# Reading an antibody interface with a Haloferax MarR regulator

The target was a MarR family transcriptional regulator from Haloferax, and the sequence used may represent only one domain of it. The site was a helical stretch running into a short loop, with a neighboring strand surface at its edge.

Target sequence: MTPEQGGHTPLSPRAKQAFEHLQPIIDEYESGMPVTDARQQLQSADQDPDAVDELLNKGYLYEVEGRVYVT

The starting binder was an antibody Fv with these heavy-chain and light-chain variable domains: VH: QVQLVQSGAEVKKPGASVKVSCKASGYTFTDASMNWVRQAPGQGLEWMGWIFPRYGATNYAQKVQGRVTMTADTSTSTAYMDLRSLRSDDTAVYYCARRSSDEPVRTLDVWGQGTTVTVSS VL: DIVMTQTPLSLSVTPGQPASISCKSSQSVVYRNGDSRLYWYLQKPGQPPQLLIYKGSNRFSGVPDRFSGSGSGTDFTLKISRVEAEDVGIYYCMQKLHGVNTFGQGTKVEIK

The two are predicted to dock like this:
Amino acid sequence: MTPEQGGHTPLSPRAKQAFEHLQPIIDEYESGMPVTDARQQLQSADQDPDAVDELLNKGYLYEVEGRVYVT
Amino acid sequence: QVQLVQSGAEVKKPGASVKVSCKASGYTFTDASMNWVRQAPGQGLEWMGWIFPRYGATNYAQKVQGRVTMTADTSTSTAYMDLRSLRSDDTAVYYCARRSSDEPVRTLDVWGQGTTVTVSS
Amino acid sequence: DIVMTQTPLSLSVTPGQPASISCKSSQSVVYRNGDSRLYWYLQKPGQPPQLLIYKGSNRFSGVPDRFSGSGSGTDFTLKISRVEAEDVGIYYCMQKLHGVNTFGQGTKVEIK
């Protein structure tokens, strides 16, 4: 049995910027933001839409049925 | 003290546009969404959409999608709702309402006084 | 779209008597954390709406304890244990899911 759980893996600068941008917007949806809208929002803000993938991989966001949530 | 003050009453003809303003004070305008809700005479409340002012992100109700544009001017802490191609059934009182960003409430807790828009041929 | 249905649409109450308003949603309004994203508002005559109950059962600051919200899933109830003259107005339930807000039709409460 593994005894410990750590904190979140550190984000790259682009992913940290993306998380700070997206988190309050995802909060407005309350039941998940469409992942396509999240990428489009980053692109509209001159950020990297692929930062969503890092956020998902590192557990800052999770996805269910095409919608992203803050962990 | 949080306060939302809206622009004055408007009378419009069918096919015209109307732009209602909502000036916010007493909180950080960019940290909370601004919602628009209308109420036709003798009818219930109908949500139209929200804008998140920091980034200009919007989400509109399906019924007004394509006819509404919501914007925000962060330098004046003012939100705008622009409704185009007006019809007589757009006659209503239009409210702005901010969504509380504070846990645990997180809903429309402060409302503007309302702006009457009359559309008549 | 989620449809919110209130019953009754109108209620005439003797002062000091209880009142009960039902709100039914066409789909669950339960958020992933277990909270009900269900809210109650009162619109007094000539005023904008004001928040009464958030997340199904929690009284907003300054709301008297004669107001209570209950229910879960799709069925919610607002109760006023003893109606007073200042409680006159139109009561709305509202849900918030997927970034949209949907109001019920409203229930007008009058004193007889």

Residues are numbered sequentially along each chain, not by an antibody numbering scheme. All the structures and binding outcomes here came from computation, and none was measured.

In the starting model, the heavy-chain CDR-H2 loop lay against target H21, P24 and I25. The acidic target residues D27, E28 and E30 faced basic side chains from both antibody chains, while light-chain CDR-L3 ran alongside target Y29 and S31 and reached R67. Each candidate was made from, and compared with, the best design so far, called the baseline.

## The acidic patch and CDR-L3

The first candidate changed heavy-chain R to H at position 99, in CDR-H3. The arginine formed salt bridges with target D27, E28 and E30 and rested against both glutamates. The mutation was predicted to be damaging and was dropped. No reliable bound arrangement emerged, but histidine is shorter and mostly neutral, so it was probably a poor partner for this cluster of carboxylates.

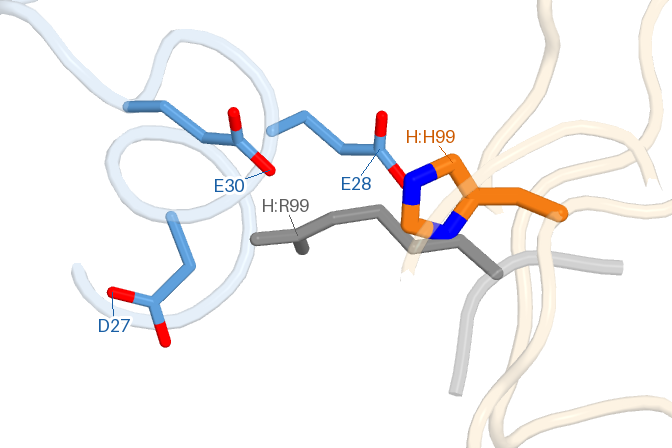
Heavy-chain R to H at position 99, with the old side chain in gray, the new one in orange and target D27, E28 and E30 in blue. Throughout, dashed lines are the polar contacts of just the one model drawn; the text counts only contacts that most of the models share.

Next came light-chain K to Y at position 96, in CDR-L3, where the lysine donated a hydrogen bond to the backbone of target E28. Predicted binding was reduced, and the starting design remained the baseline. The model was too uncertain to show what tyrosine touched. Trading a flexible cation for a bulky neutral ring beside an acidic surface was a plausible cause.

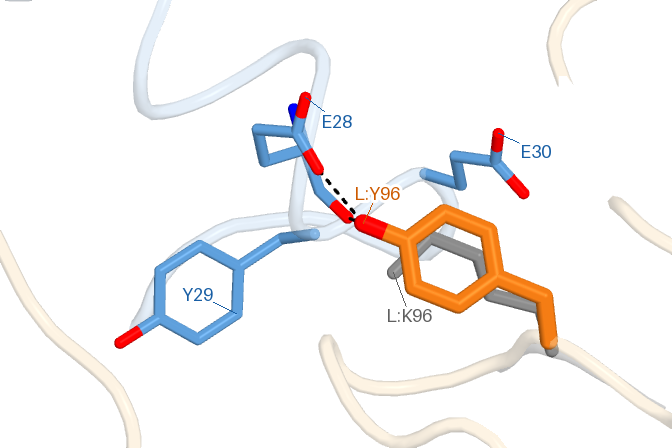
Light-chain K to Y at position 96, beside target E28, Y29 and E30.

Another candidate combined light-chain K to R at position 96 with light-chain H to F at position 98. While K96 held the backbone of target E28, H98 made a main-chain hydrogen bond with target Y29, hydrogen-bonded to S31 and lay against S31 and R67. The pair was predicted to be advantageous and entered the baseline.

Light-chain R96 kept the backbone bond and added a salt bridge to target E28. Light-chain F98 gave up the hydrogen bonds to target S31 but preserved the packing and the bond to Y29. Better charge pairing or a more hydrophobic ring could have helped, though this comparison could not separate them.

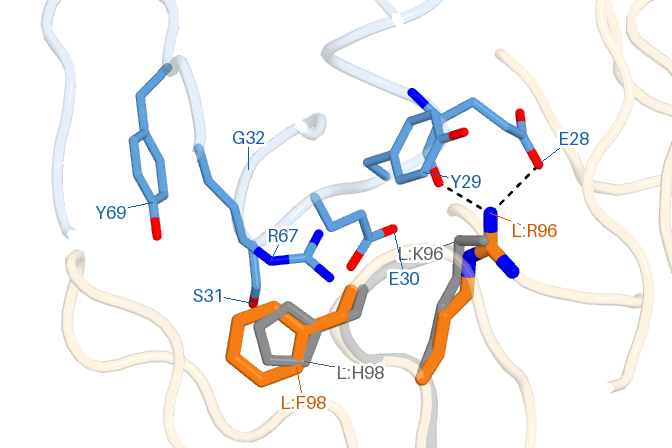
Light-chain K to R at position 96 and H to F at position 98, with target E28 through G32, R67 and Y69.

## The helix face and the surroundings of target E28

In CDR-H2, heavy-chain Y to N at position 55 replaced a ring that lay across target H21 and I25. This was predicted to destabilize the complex, so tyrosine stayed. Asparagine still reached H21 but lost I25, and a new hydrogen bond from heavy-chain R99 to the backbone of target D27 did not make up the difference. A small polar amide probably covered the nonpolar part of the helix less well.

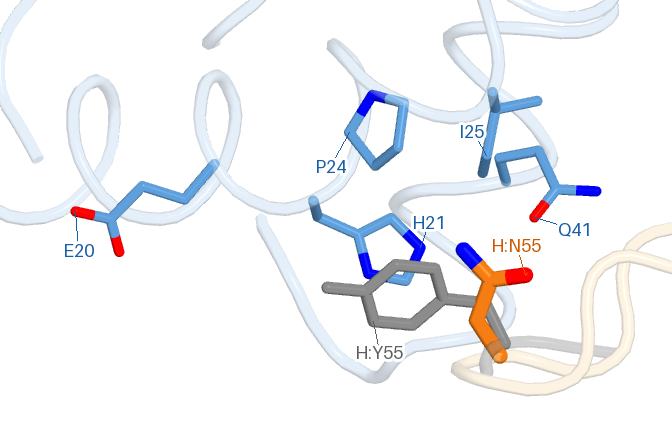
Heavy-chain Y to N at position 55, with target E20, H21, P24, I25 and Q41.

The following candidate paired heavy-chain S to T at position 33, in CDR-H1, with the reversal of light-chain R to K at position 96. Both old residues engaged target E28, serine through packing and a hydrogen bond, arginine through a salt bridge and a bond to its backbone. Predicted binding was essentially unchanged, and neither mutation was kept. The replacements preserved those interactions. Elsewhere, heavy-chain F52 gained contact with target I25 and the heavy-chain Y55 backbone bonded to target Q41, while heavy-chain R106 lost its salt bridge to target D27.

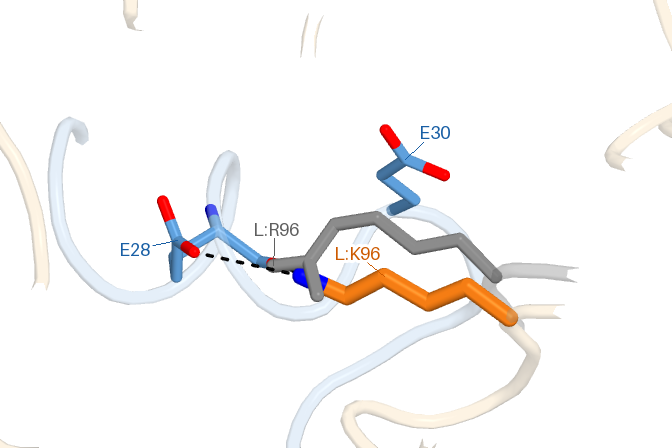
Light-chain R to K at position 96, near target E28 and E30.

Heavy-chain S to T at position 33 was then tried alone, again replacing the serine that touched and hydrogen-bonded to target E28. Predicted binding improved, and threonine joined the baseline. It kept both interactions, while heavy-chain F52 gained packing against target I25 and E28, and the heavy-chain Y55 backbone bonded to target Q41. In exchange, heavy-chain R99 stopped packing against target E30, heavy-chain R106 lost target D27, and light-chain Y31 lost its bond to the target E30 backbone.

Threonine's extra methyl group may have adjusted the fit against the helix without sacrificing the hydroxyl. Because this candidate differed from the previous one only at light-chain position 96, it also suggested that arginine suited that position better than lysine.

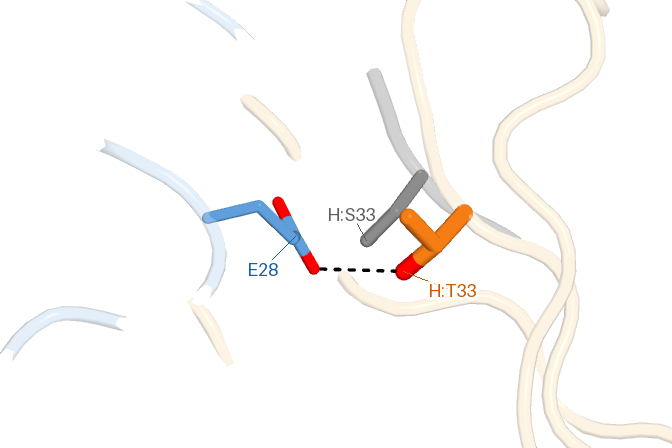
Heavy-chain S to T at position 33, next to target E28.

## CDR-L3 and CDR-H2, on either side of the acidic patch

Light-chain F to V at position 98 altered the residue that lay against target S31 and R67 and shared a main-chain hydrogen bond with Y29. Predicted binding fell sharply, and the baseline stood. The complex could not be modelled with confidence, but a short, branched side chain probably could not cover the surface that the ring had.

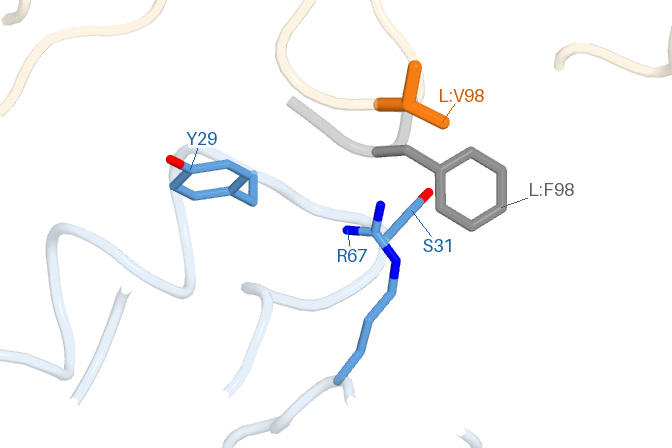
Light-chain F to V at position 98, with target Y29, S31 and R67.

One candidate carried both heavy-chain F to V at position 52 and light-chain R to Y at position 96. The phenylalanine covered target P24, I25 and E28, and the arginine held E28 by its side chain and backbone. The combination was predicted to be severely damaging and was discarded. It gave no trustworthy placement on the target. Tyrosine at light-chain position 96 had already fared poorly alone, so the valine's share of the loss remained unknown.

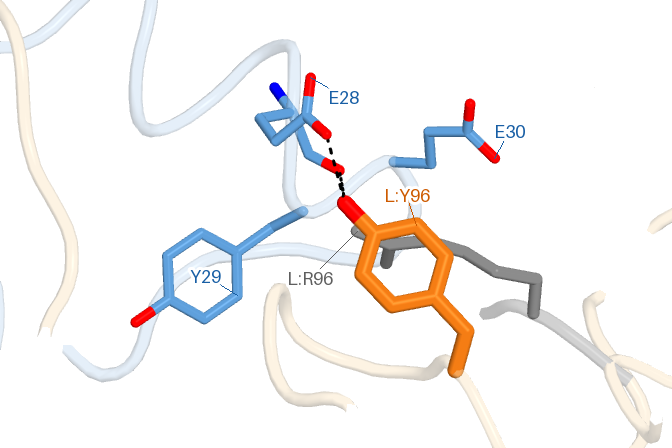
Light-chain R to Y at position 96, with target E28, Y29 and E30.

Two neighbors then changed together: light-chain L to I at position 97 and F to T at position 98. Leucine only grazed target Y29, E30 and S31, whereas phenylalanine supplied the packing against S31 and R67 and the main-chain bond to Y29. Predicted binding was reduced, and both mutations were left behind.

The light-chain I97 backbone formed hydrogen bonds with target S31, and light-chain R96 settled against target E28. However, light-chain T98 retained only the contact with target S31. Losing the ring was a likely cause, although the two mutations were not separated.

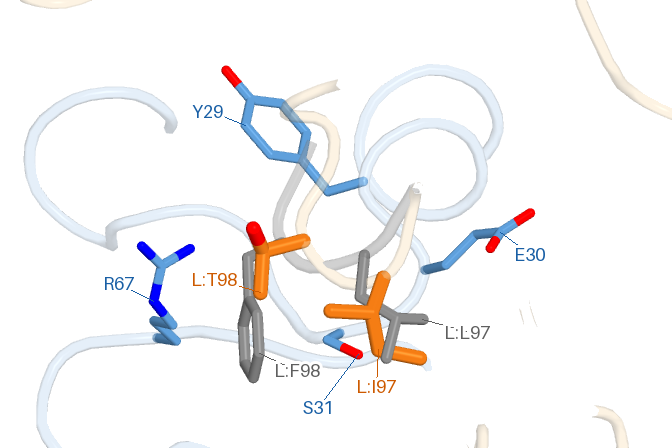
Light-chain L to I at position 97 and F to T at position 98, with target Y29, E30, S31 and R67.

## The heavy-chain rim and CDR-H3

Heavy-chain G to D at position 56 added a side chain at a CDR-H2 position with no consistent target contact. The mutation was predicted to stabilize the complex and was carried forward. Aspartate merely brushed target Q41, so the contacts did not explain the gain. An effect on the loop's shape or flexibility was possible.

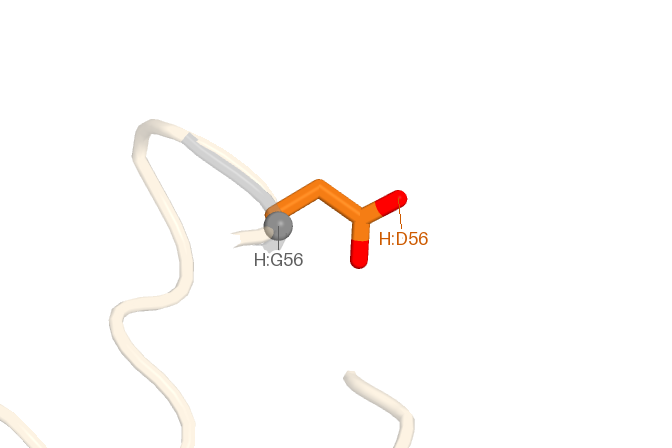
Heavy-chain G to D at position 56, with no target residue near enough to be drawn.

The next candidate reverted heavy-chain D to G at position 56 and changed heavy-chain R to P at position 99. Aspartate had only its glancing contact with target Q41, while arginine lay against E28 and formed salt bridges with E28 and E30. Predicted binding was greatly reduced, so the baseline kept both residues. No dependable structure resulted. Proline removes the charge and constrains the backbone, making it the stronger suspect, but the reversion also undid an earlier gain.

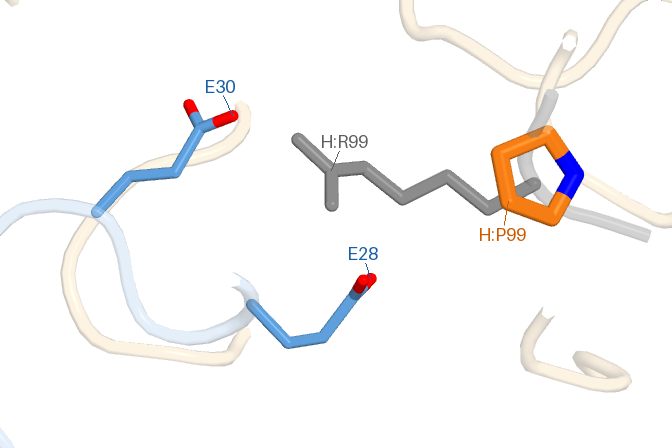
Heavy-chain R to P at position 99, beside target E28 and E30.

## The target Y29 backbone and the CDR-H2 edge

Light-chain G to D at position 99 replaced a CDR-L3 glycine whose backbone hydrogen-bonded to that of target Y29. It was predicted to destabilize the complex strongly and was not adopted. Aspartate touched target Y29 and even formed a salt bridge with R67, but light-chain positions 98 and 99 both lost their main-chain bonds to Y29. Light-chain L97 traded packing against target S31 for a backbone bond, and heavy-chain F52 lost target E28. The loop probably needed glycine's small size or conformational freedom to approach closely, which an added charge pair could not replace.

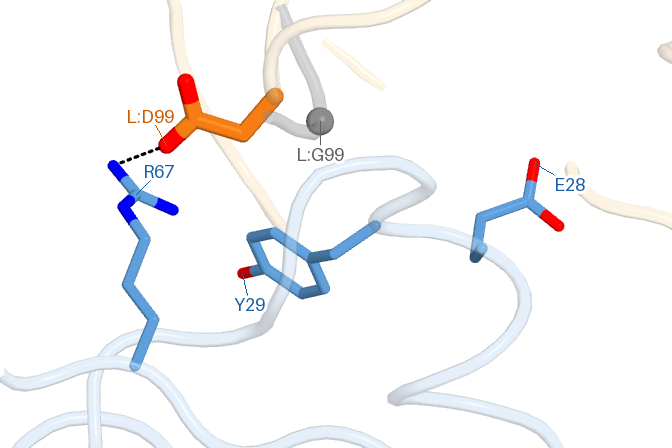
Light-chain G to D at position 99, with target E28, Y29 and R67.

Heavy-chain Y to F at position 55 came together with light-chain R to L at position 96. The tyrosine covered target H21, P24 and I25 and bonded to Q41 through its backbone, while the arginine gripped E28. The prediction was a large reduction in binding, leaving the baseline in place.

Heavy-chain F55 reproduced the tyrosine's contacts, but light-chain L96 lost target E28 and leaned on E30 instead. Light-chain F98 lost its bond to target Y29 and its packing against R67, and heavy-chain F52 lost target E28. New hydrogen bonds linked heavy-chain R99 to target E28 and light-chain L97 to target S31. This pattern pointed to the missing arginine, without proving the phenylalanine harmless.

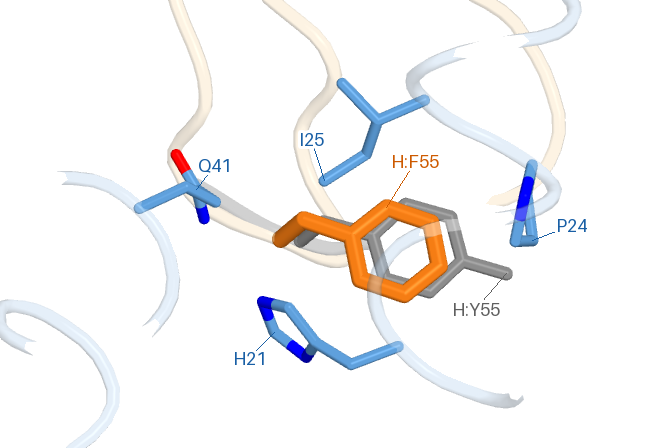
Heavy-chain Y to F at position 55, with target H21, P24, I25 and Q41.

Heavy-chain D to K at position 56 reversed the charge of the residue that skimmed target Q41. The swap was predicted to be tolerated, with no clear gain, and aspartate stayed. Lysine found no lasting partner on the target. Since opposite charges performed alike, the earlier benefit probably came from replacing glycine and not from adding negative charge.

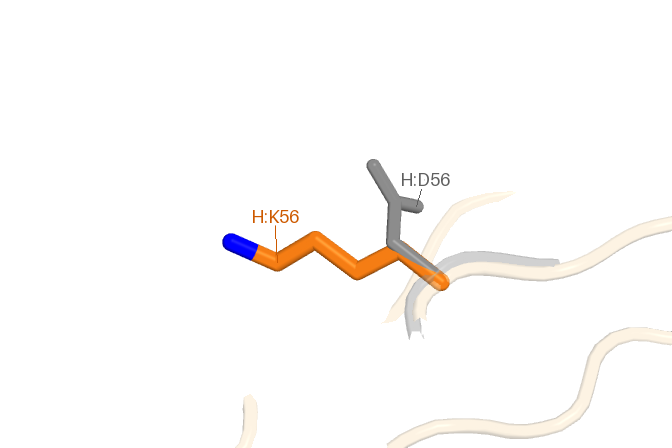
Heavy-chain D to K at position 56, with no target residue close enough to appear.

Light-chain F to W at position 98 enlarged the ring against target S31 and R67, on a residue also bonded to the Y29 backbone. Predicted binding stayed about the same, so phenylalanine was retained. Tryptophan preserved these contacts and added a main-chain bond to target E30. Together with the valine and threonine candidates, this suggested a preference for an aromatic face, with no reward for extra size.

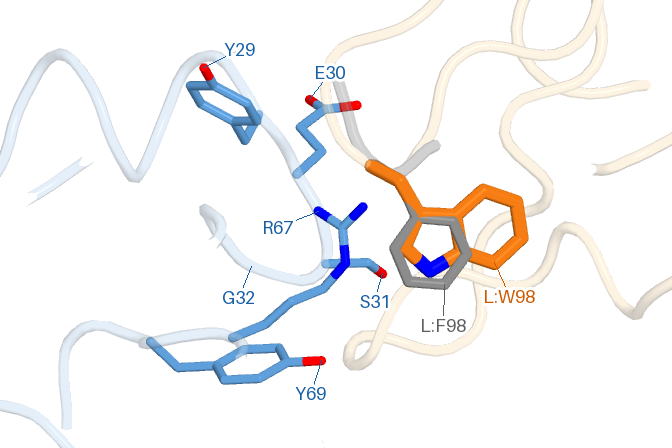
Light-chain F to W at position 98, with target Y29 through G32, R67 and Y69.

## Heavy-chain contacts around target E28 and E30

Heavy-chain T to H at position 33 was combined with heavy-chain W to Y at position 50. Threonine touched and hydrogen-bonded to target E28, and tryptophan lay against E28 and Y29. Together the mutations were predicted to be highly damaging, and neither was kept. The bound geometry was too uncertain to interpret. Histidine may have crowded E28, or the smaller tyrosine may have left a gap, but neither effect was isolated.

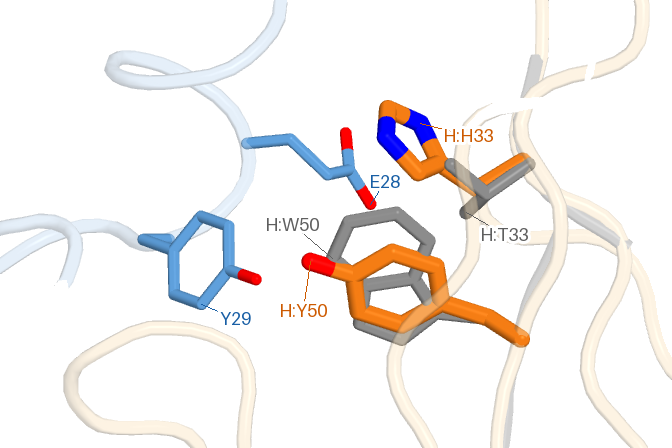
Heavy-chain T to H at position 33 and W to Y at position 50, laid onto the earlier design's pose beside target E28 and Y29.

In CDR-H3, heavy-chain R to K at position 106 changed a residue that by then formed salt bridges with target E28 and E30. This mutation was predicted to be tolerated but did not displace the baseline. Lysine made only marginal contact with E30. Those salt bridges therefore seemed dispensable, perhaps because a nearby positive charge was enough.

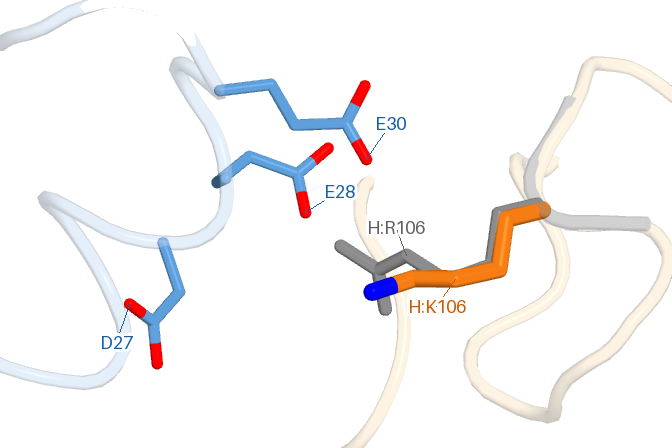
Heavy-chain R to K at position 106, with target D27, E28 and E30.

## The interface as a whole

The best design carried heavy-chain S to T at position 33 and G to D at position 56, plus light-chain K to R at position 96 and H to F at position 98. Its predicted binding was greatly improved over the start, and its interface was modelled with confidence.

Its sequence was: VH: QVQLVQSGAEVKKPGASVKVSCKASGYTFTDATMNWVRQAPGQGLEWMGWIFPRYDATNYAQKVQGRVTMTADTSTSTAYMDLRSLRSDDTAVYYCARRSSDEPVRTLDVWGQGTTVTVSS VL: DIVMTQTPLSLSVTPGQPASISCKSSQSVVYRNGDSRLYWYLQKPGQPPQLLIYKGSNRFSGVPDRFSGSGSGTDFTLKISRVEAEDVGIYYCMQRLFGVNTFGQGTKVEIK

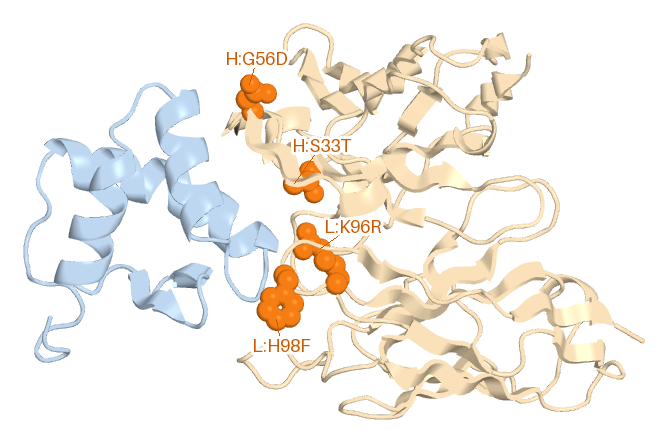
The whole final complex, with the target in pale blue, the binder in pale orange and the side chains that differ from the start as orange spheres.

The predictions favored a binder that met target E28 and E30 with long, positively charged side chains, especially arginine at heavy-chain position 99 and light-chain position 96. Heavy-chain position 106 accepted either arginine or lysine. Threonine was preferred at heavy-chain position 33, and the helix was covered by the aromatic heavy-chain residues W50, F52 and Y55, although only Y55 was tested alone. At heavy-chain position 56, aspartate was favored over glycine, and lysine did about as well.

Along the target loop, the predictions favored phenylalanine or tryptophan at light-chain position 98 and glycine at light-chain position 99. The changes to avoid were neutral replacements for the central arginines, small side chains in place of the contacting rings, and a new salt bridge gained at the cost of backbone pairing with target Y29.